# A nanobody against putative 2'-deoxynucleoside 5'-phosphate N-hydrolase 1

The target is putative 2'-deoxynucleoside 5'-phosphate N-hydrolase 1: MSMKIYFAGSIRGGRDDAQLYYKIVKHLQDKFGQVLTEHVASLDVKESGEQMDSVEIHDRDMAWLTDANVLVAEVTQPSLGVGYEIGRAVEMKKPILCLFRPSSGKHLSAMIGGAVNIPNMTVKYYEEAEVINVINEYFAALQK

The starting nanobody, numbered sequentially along its chain: EVQLVESGGGLVQAGGSLRLSCVASGITLRNKALAWYRQPPGNERDWVATIYKEEILYADSVKGRFTVSRDNAKNTLYLQMNSLEPEDTATYYCWDVILNIWGQGTLVTVSS

Nothing here is measured at the bench; the structures and the effects on binding are all computational predictions.

## The target's Phe100–Leu108 stretch

The first mutant is Val97→Asp, in the binder's CDR3. The valine rests against target Phe100, and its backbone hydrogen bonds to that of target Leu108. The model reports greatly impaired binding, so the starting design remains the running best. No reliable complex emerges with aspartate, probably because a carboxylate is costly to strip of water and bury beside a phenyl ring.

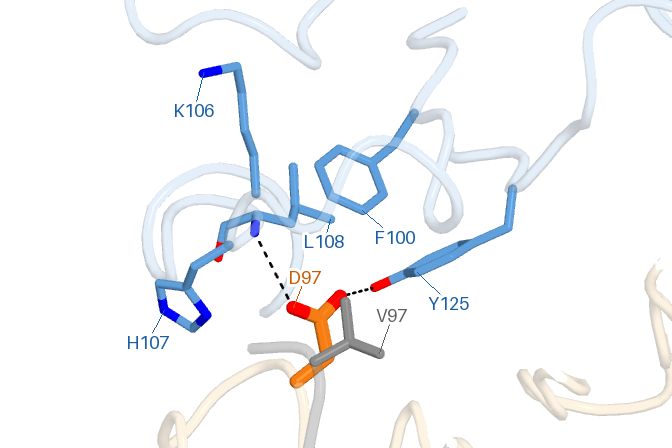
Val97→Asp, with the old side chain in gray, the new one in orange, and target residues including Phe100 and Leu108 in blue. Dashes in these pictures mark polar contacts in a single prediction; the discussion ignores those that don't recur across predictions.

Thr50→Ile changes a CDR2 residue that touches target Pro102. This variant is one to drop, predicted to bind far worse. The model cannot place it with confidence; perhaps the site needs threonine's hydroxyl, or has no room for a longer branch.

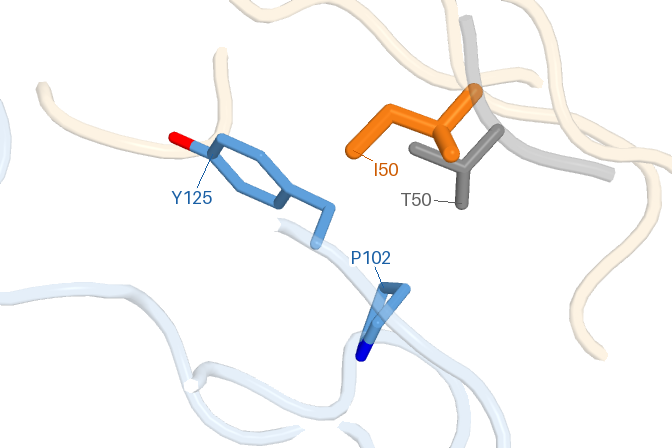
Thr50→Ile beside target Pro102 and Tyr125.

## CDR1 and target Tyr125

Ala33→Pro alters a CDR1 residue lying against target Tyr125. Its predicted affinity is higher than the starting design's, and it becomes the running best. Proline keeps the tyrosine contact, while binder Leu57 loses its own contact with that residue. The contacts alone do not explain the gain, though proline may stiffen the backbone or fit the aromatic ring more snugly.

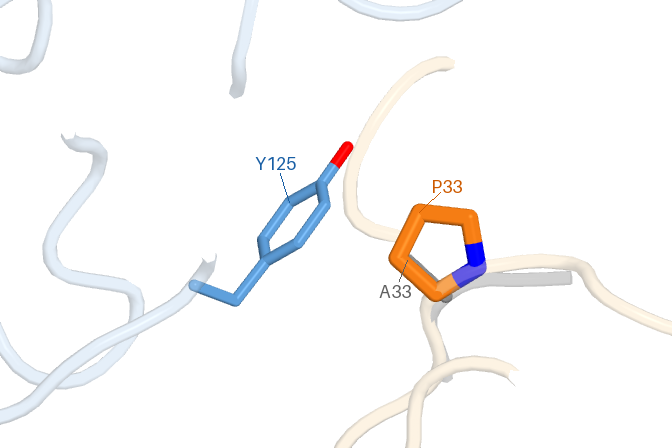
Ala33→Pro beside target Tyr125.

Pro33→Lys replaces that proline next to target Tyr125. Once lysine is in the sequence, affinity is expected to be much lower. No dependable binding mode is found, and I suspect a long, charged chain cannot fit where compact, nonpolar alanine and proline do.

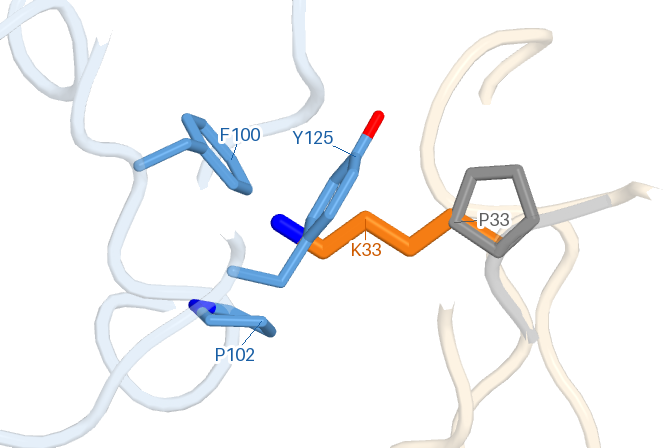
Pro33→Lys laid onto the earlier design's pose, with target Phe100, Pro102 and Tyr125.

## The target's His107 loop and Tyr125–Tyr126 surface

In CDR3, Ile98→Phe changes a residue that nestles against target Ala110 and Gly113 and hydrogen bonds through its backbone to target His107. The calculation gives severely weakened binding. The mutant's placement is uncertain, but those small helical residues plausibly form a shallow seat that takes isoleucine more easily than a broad, rigid ring.

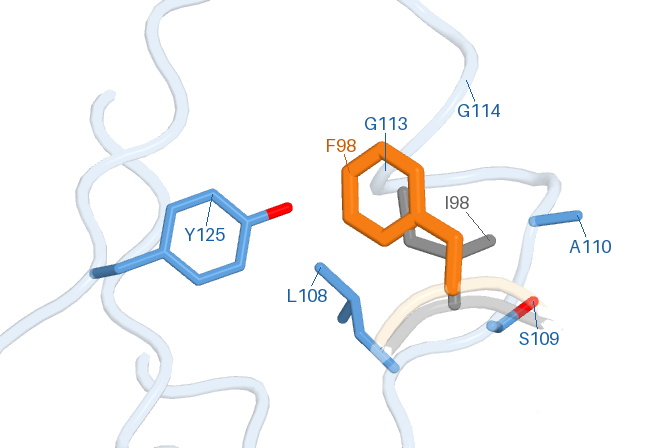
Ile98→Phe laid onto the earlier design's pose, near target Leu108, Ala110 and Gly113.

Asn100→Asp puts a charge on the CDR3 residue that leans on target His107. This variant is set aside, since it is predicted to bind worse. Aspartate still touches the histidine, and binder Leu57 regains target Tyr125, so the contacts offer no clear cause. With shape nearly unchanged, the cost presumably lies in the charge or the lost amide donor.

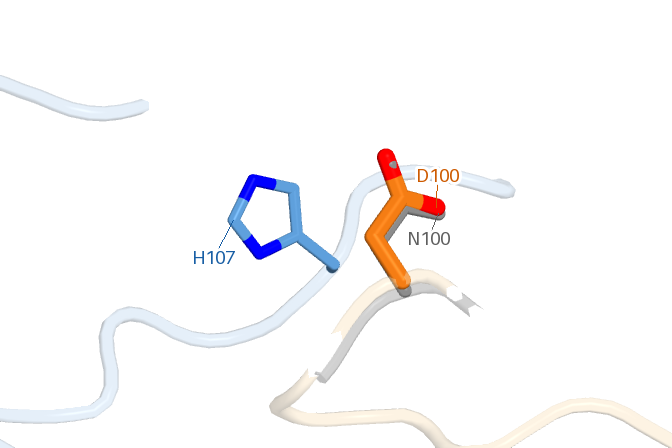
Asn100→Asp beside target His107.

Asn100→Thr swaps the same neighbor of target His107 for a residue branched at the β-carbon. Compared with the running best, its computed affinity is far lower. The nanobody docks differently, with its Thr100 only grazing target Arg88. I read that as loss of the original fit rather than a useful new contact.

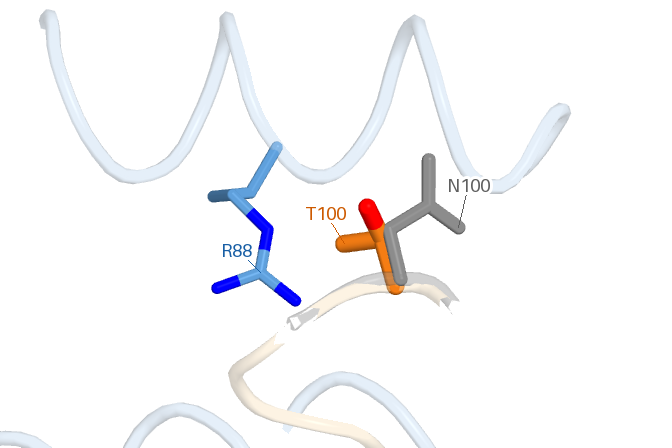
Asn100→Thr near target Arg88, with the old binder laid onto the new pose.

Leu57→Gln is in CDR2, where the leucine sits against target Tyr126. With glutamine in place, predicted affinity falls steeply. The model settles on no convincing arrangement, perhaps because a polar amide is a poor substitute for hydrocarbon against the tyrosine.

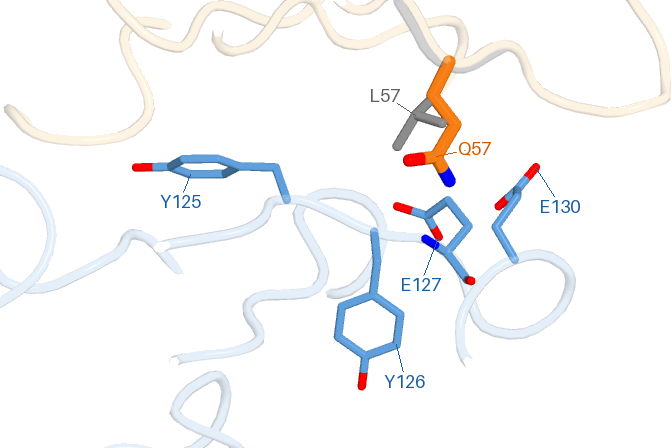
Leu57→Gln laid onto the earlier design's pose, with target Tyr125, Tyr126, Glu127 and Glu130.

Asn100→Gly removes the CDR3 side chain that meets target His107. The model returns much poorer binding. There is no trustworthy structure to inspect, but glycine would give up side-chain packing and may also loosen the loop.

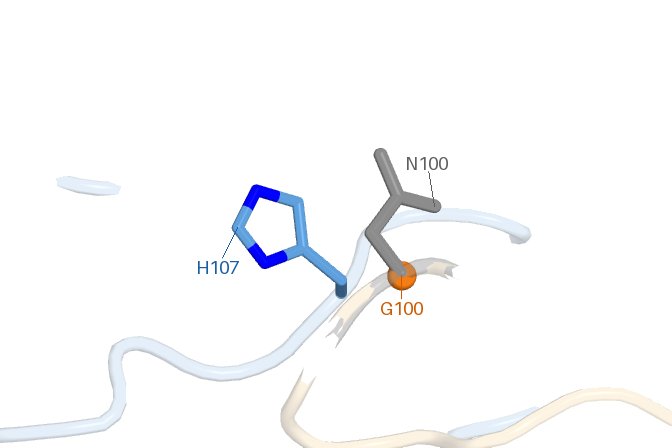
Asn100→Gly laid onto the earlier design's pose, beside target His107.

Pro33→Trp puts an indole at the CDR1 contact with target Tyr125. This one is discarded, as it is modelled to bind far worse. It yields no well-defined complex. Together with the lysine result, that suggests the space is too tight for a large residue, even one that could in principle stack on tyrosine.

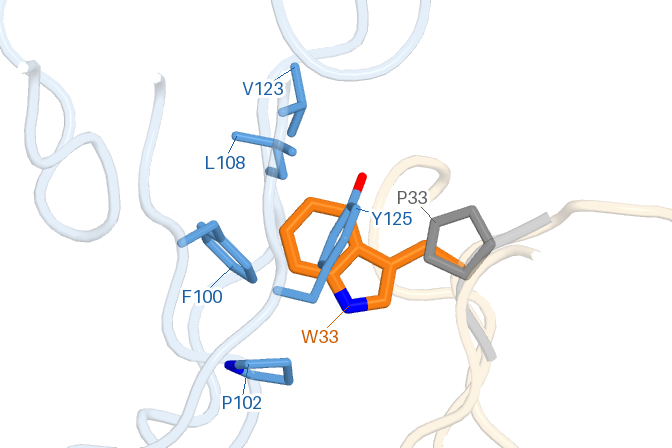
Pro33→Trp laid onto the earlier design's pose, near target Phe100, Pro102 and Tyr125.

Asn100→Glu makes the binder's contact with target His107 longer and acidic. Its affinity, as predicted, is far below that of the running best. Unlike the aspartate mutant, it cannot be docked reliably, which hints that extra length adds a penalty beyond charge.

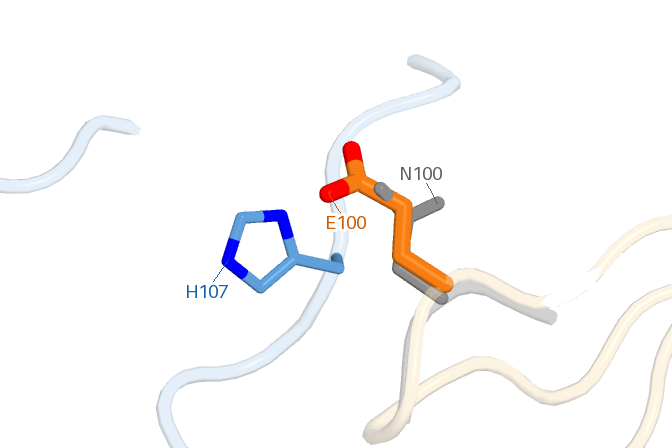
Asn100→Glu beside target His107.

Asn100→Gln keeps the amide of the residue touching target His107 but adds a methylene. Once glutamine is there, affinity is expected to drop sharply. Again the bound geometry is unresolved. As this substitution is neutral, the position seems to want asparagine's particular combination of short reach and uncharged amide.

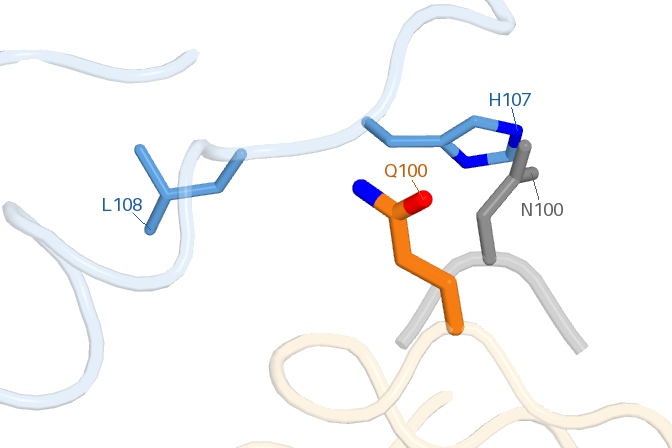
Asn100→Gln with target His107 and Leu108.

Tyr52→Trp enlarges the CDR2 aromatic that contacts target Tyr125. The prediction is heavily impaired binding, leaving the Ala33→Pro design as the running best. No credible docking results; the wider indole may crowd the target, or the tyrosine hydroxyl may matter in a way the contacts do not reveal.

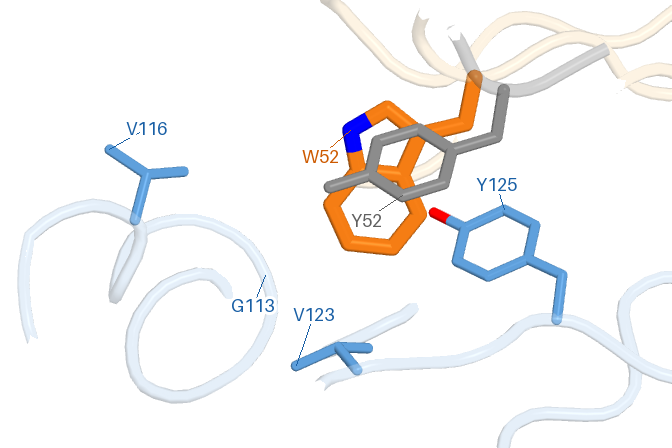
Tyr52→Trp with target Gly113, Val116, Val123 and Tyr125.

## Around target Phe100, Pro102 and Tyr126

Val97→Ile adds a carbon to the CDR3 residue that touches target Phe100 and pairs its backbone with target Leu108. This variant is a keeper, predicted to bind better, and becomes the running best with Pro33 retained. Isoleucine preserves both interactions and also reaches target Pro102 and Tyr125. It probably fills a hydrophobic hollow that valine leaves partly empty, which would also account for aspartate's poor showing.

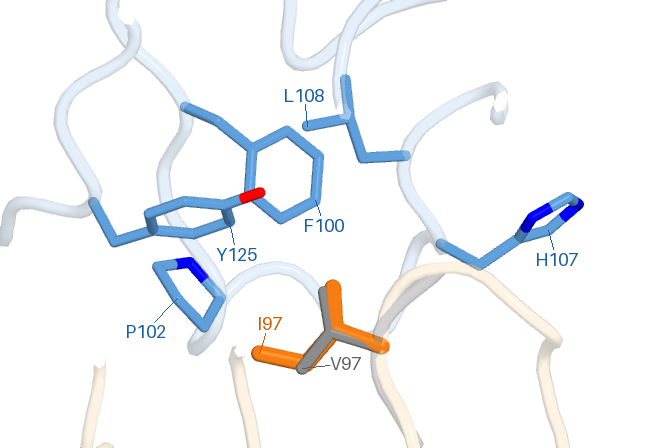
Val97→Ile among target Phe100, Pro102, Leu108 and Tyr125.

Thr50→Val exchanges a hydroxyl for a methyl at the CDR2 contact with target Pro102. Relative to the running best, modelled affinity is much lower. Valine still touches the proline, but binder Ile97 no longer does, and binder Leu57 trades target Glu130 for Tyr125. Since valine is about threonine's size and isoleucine also fares badly, the missing hydroxyl is the likelier common cause, although no hydrogen bond from it to the target is seen.

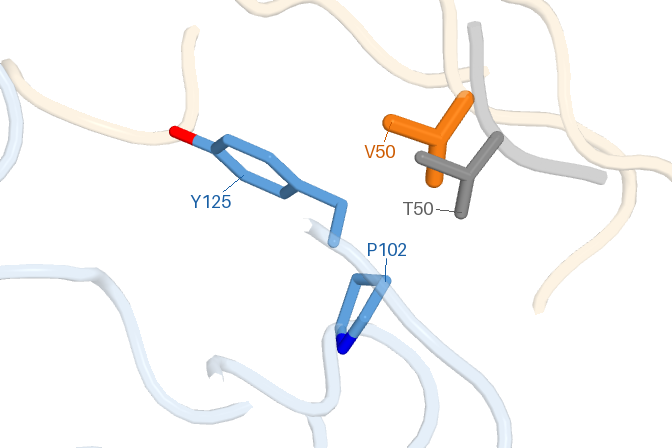
Thr50→Val beside target Pro102 and Tyr125.

Leu57→Gly deletes a CDR2 side chain that now lies against target Tyr126 and Glu130. With glycine in the sequence, affinity is predicted to be far lower. The nanobody adopts another orientation, in which its Gly57 merely brushes target Lys4 and Asp67. As with glutamine, losing leucine's nonpolar bulk seems to unseat the interface.

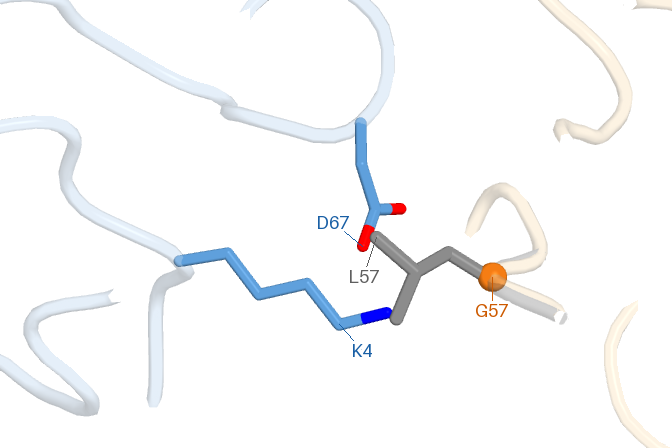
Leu57→Gly near target Lys4 and Asp67, with the old binder laid onto the new pose.

## The interface as a whole

The best design overall is Ala33→Pro + Val97→Ile. It is predicted to bind far better than the starting nanobody, although confidence in its modelled interface is only moderate.

Its sequence: EVQLVESGGGLVQAGGSLRLSCVASGITLRNKPLAWYRQPPGNERDWVATIYKEEILYADSVKGRFTVSRDNAKNTLYLQMNSLEPEDTATYYCWDIILNIWGQGTLVTVSS

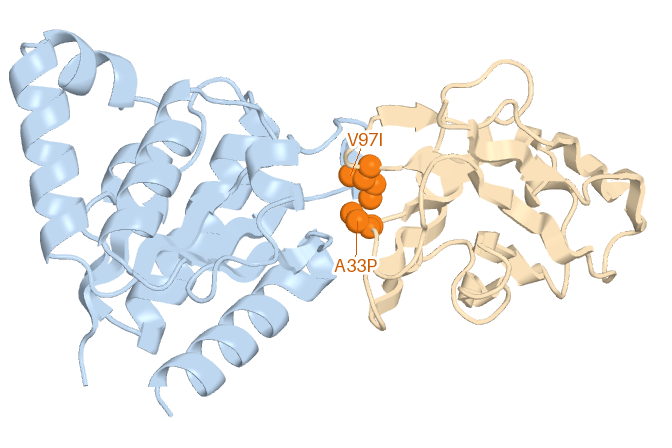
The final complex, with the target in pale blue, the binder in pale orange, and the Ala33→Pro + Val97→Ile side chains as orange spheres.

The predictions favor closely fitted nonpolar side chains against target Phe100, Pro102 and Tyr125: isoleucine at binder position 97 and a compact proline at 33. Elsewhere on the binder, among the residues tried, they prefer aliphatic Ile98 against target Ala110 and Gly113, hydrophobic Leu57 against target Tyr126 and Glu130, and the single ring of Tyr52 against target Tyr125. They also favor keeping small, neutral polar residues at binder Thr50, beside target Pro102, and at binder Asn100, beside target His107.

Other modelled contacts go untested by substitution. Binder Tyr37 hydrogen bonds to the target backbone at Pro102, Ser103 and Gly105, and binder Glu55 forms a salt bridge with target Lys124. Binder Trp47 covers target Ser103 and Glu127, while binder Trp95 lies along the target's Gly105–His107 loop.

On the binder, the predictions argue against a carboxylate at 97, long or bulky residues at 33, larger aromatics at 52 or 98, a purely nonpolar replacement at 50, a polar or absent side chain at 57, and changes to the length, shape or charge of Asn100.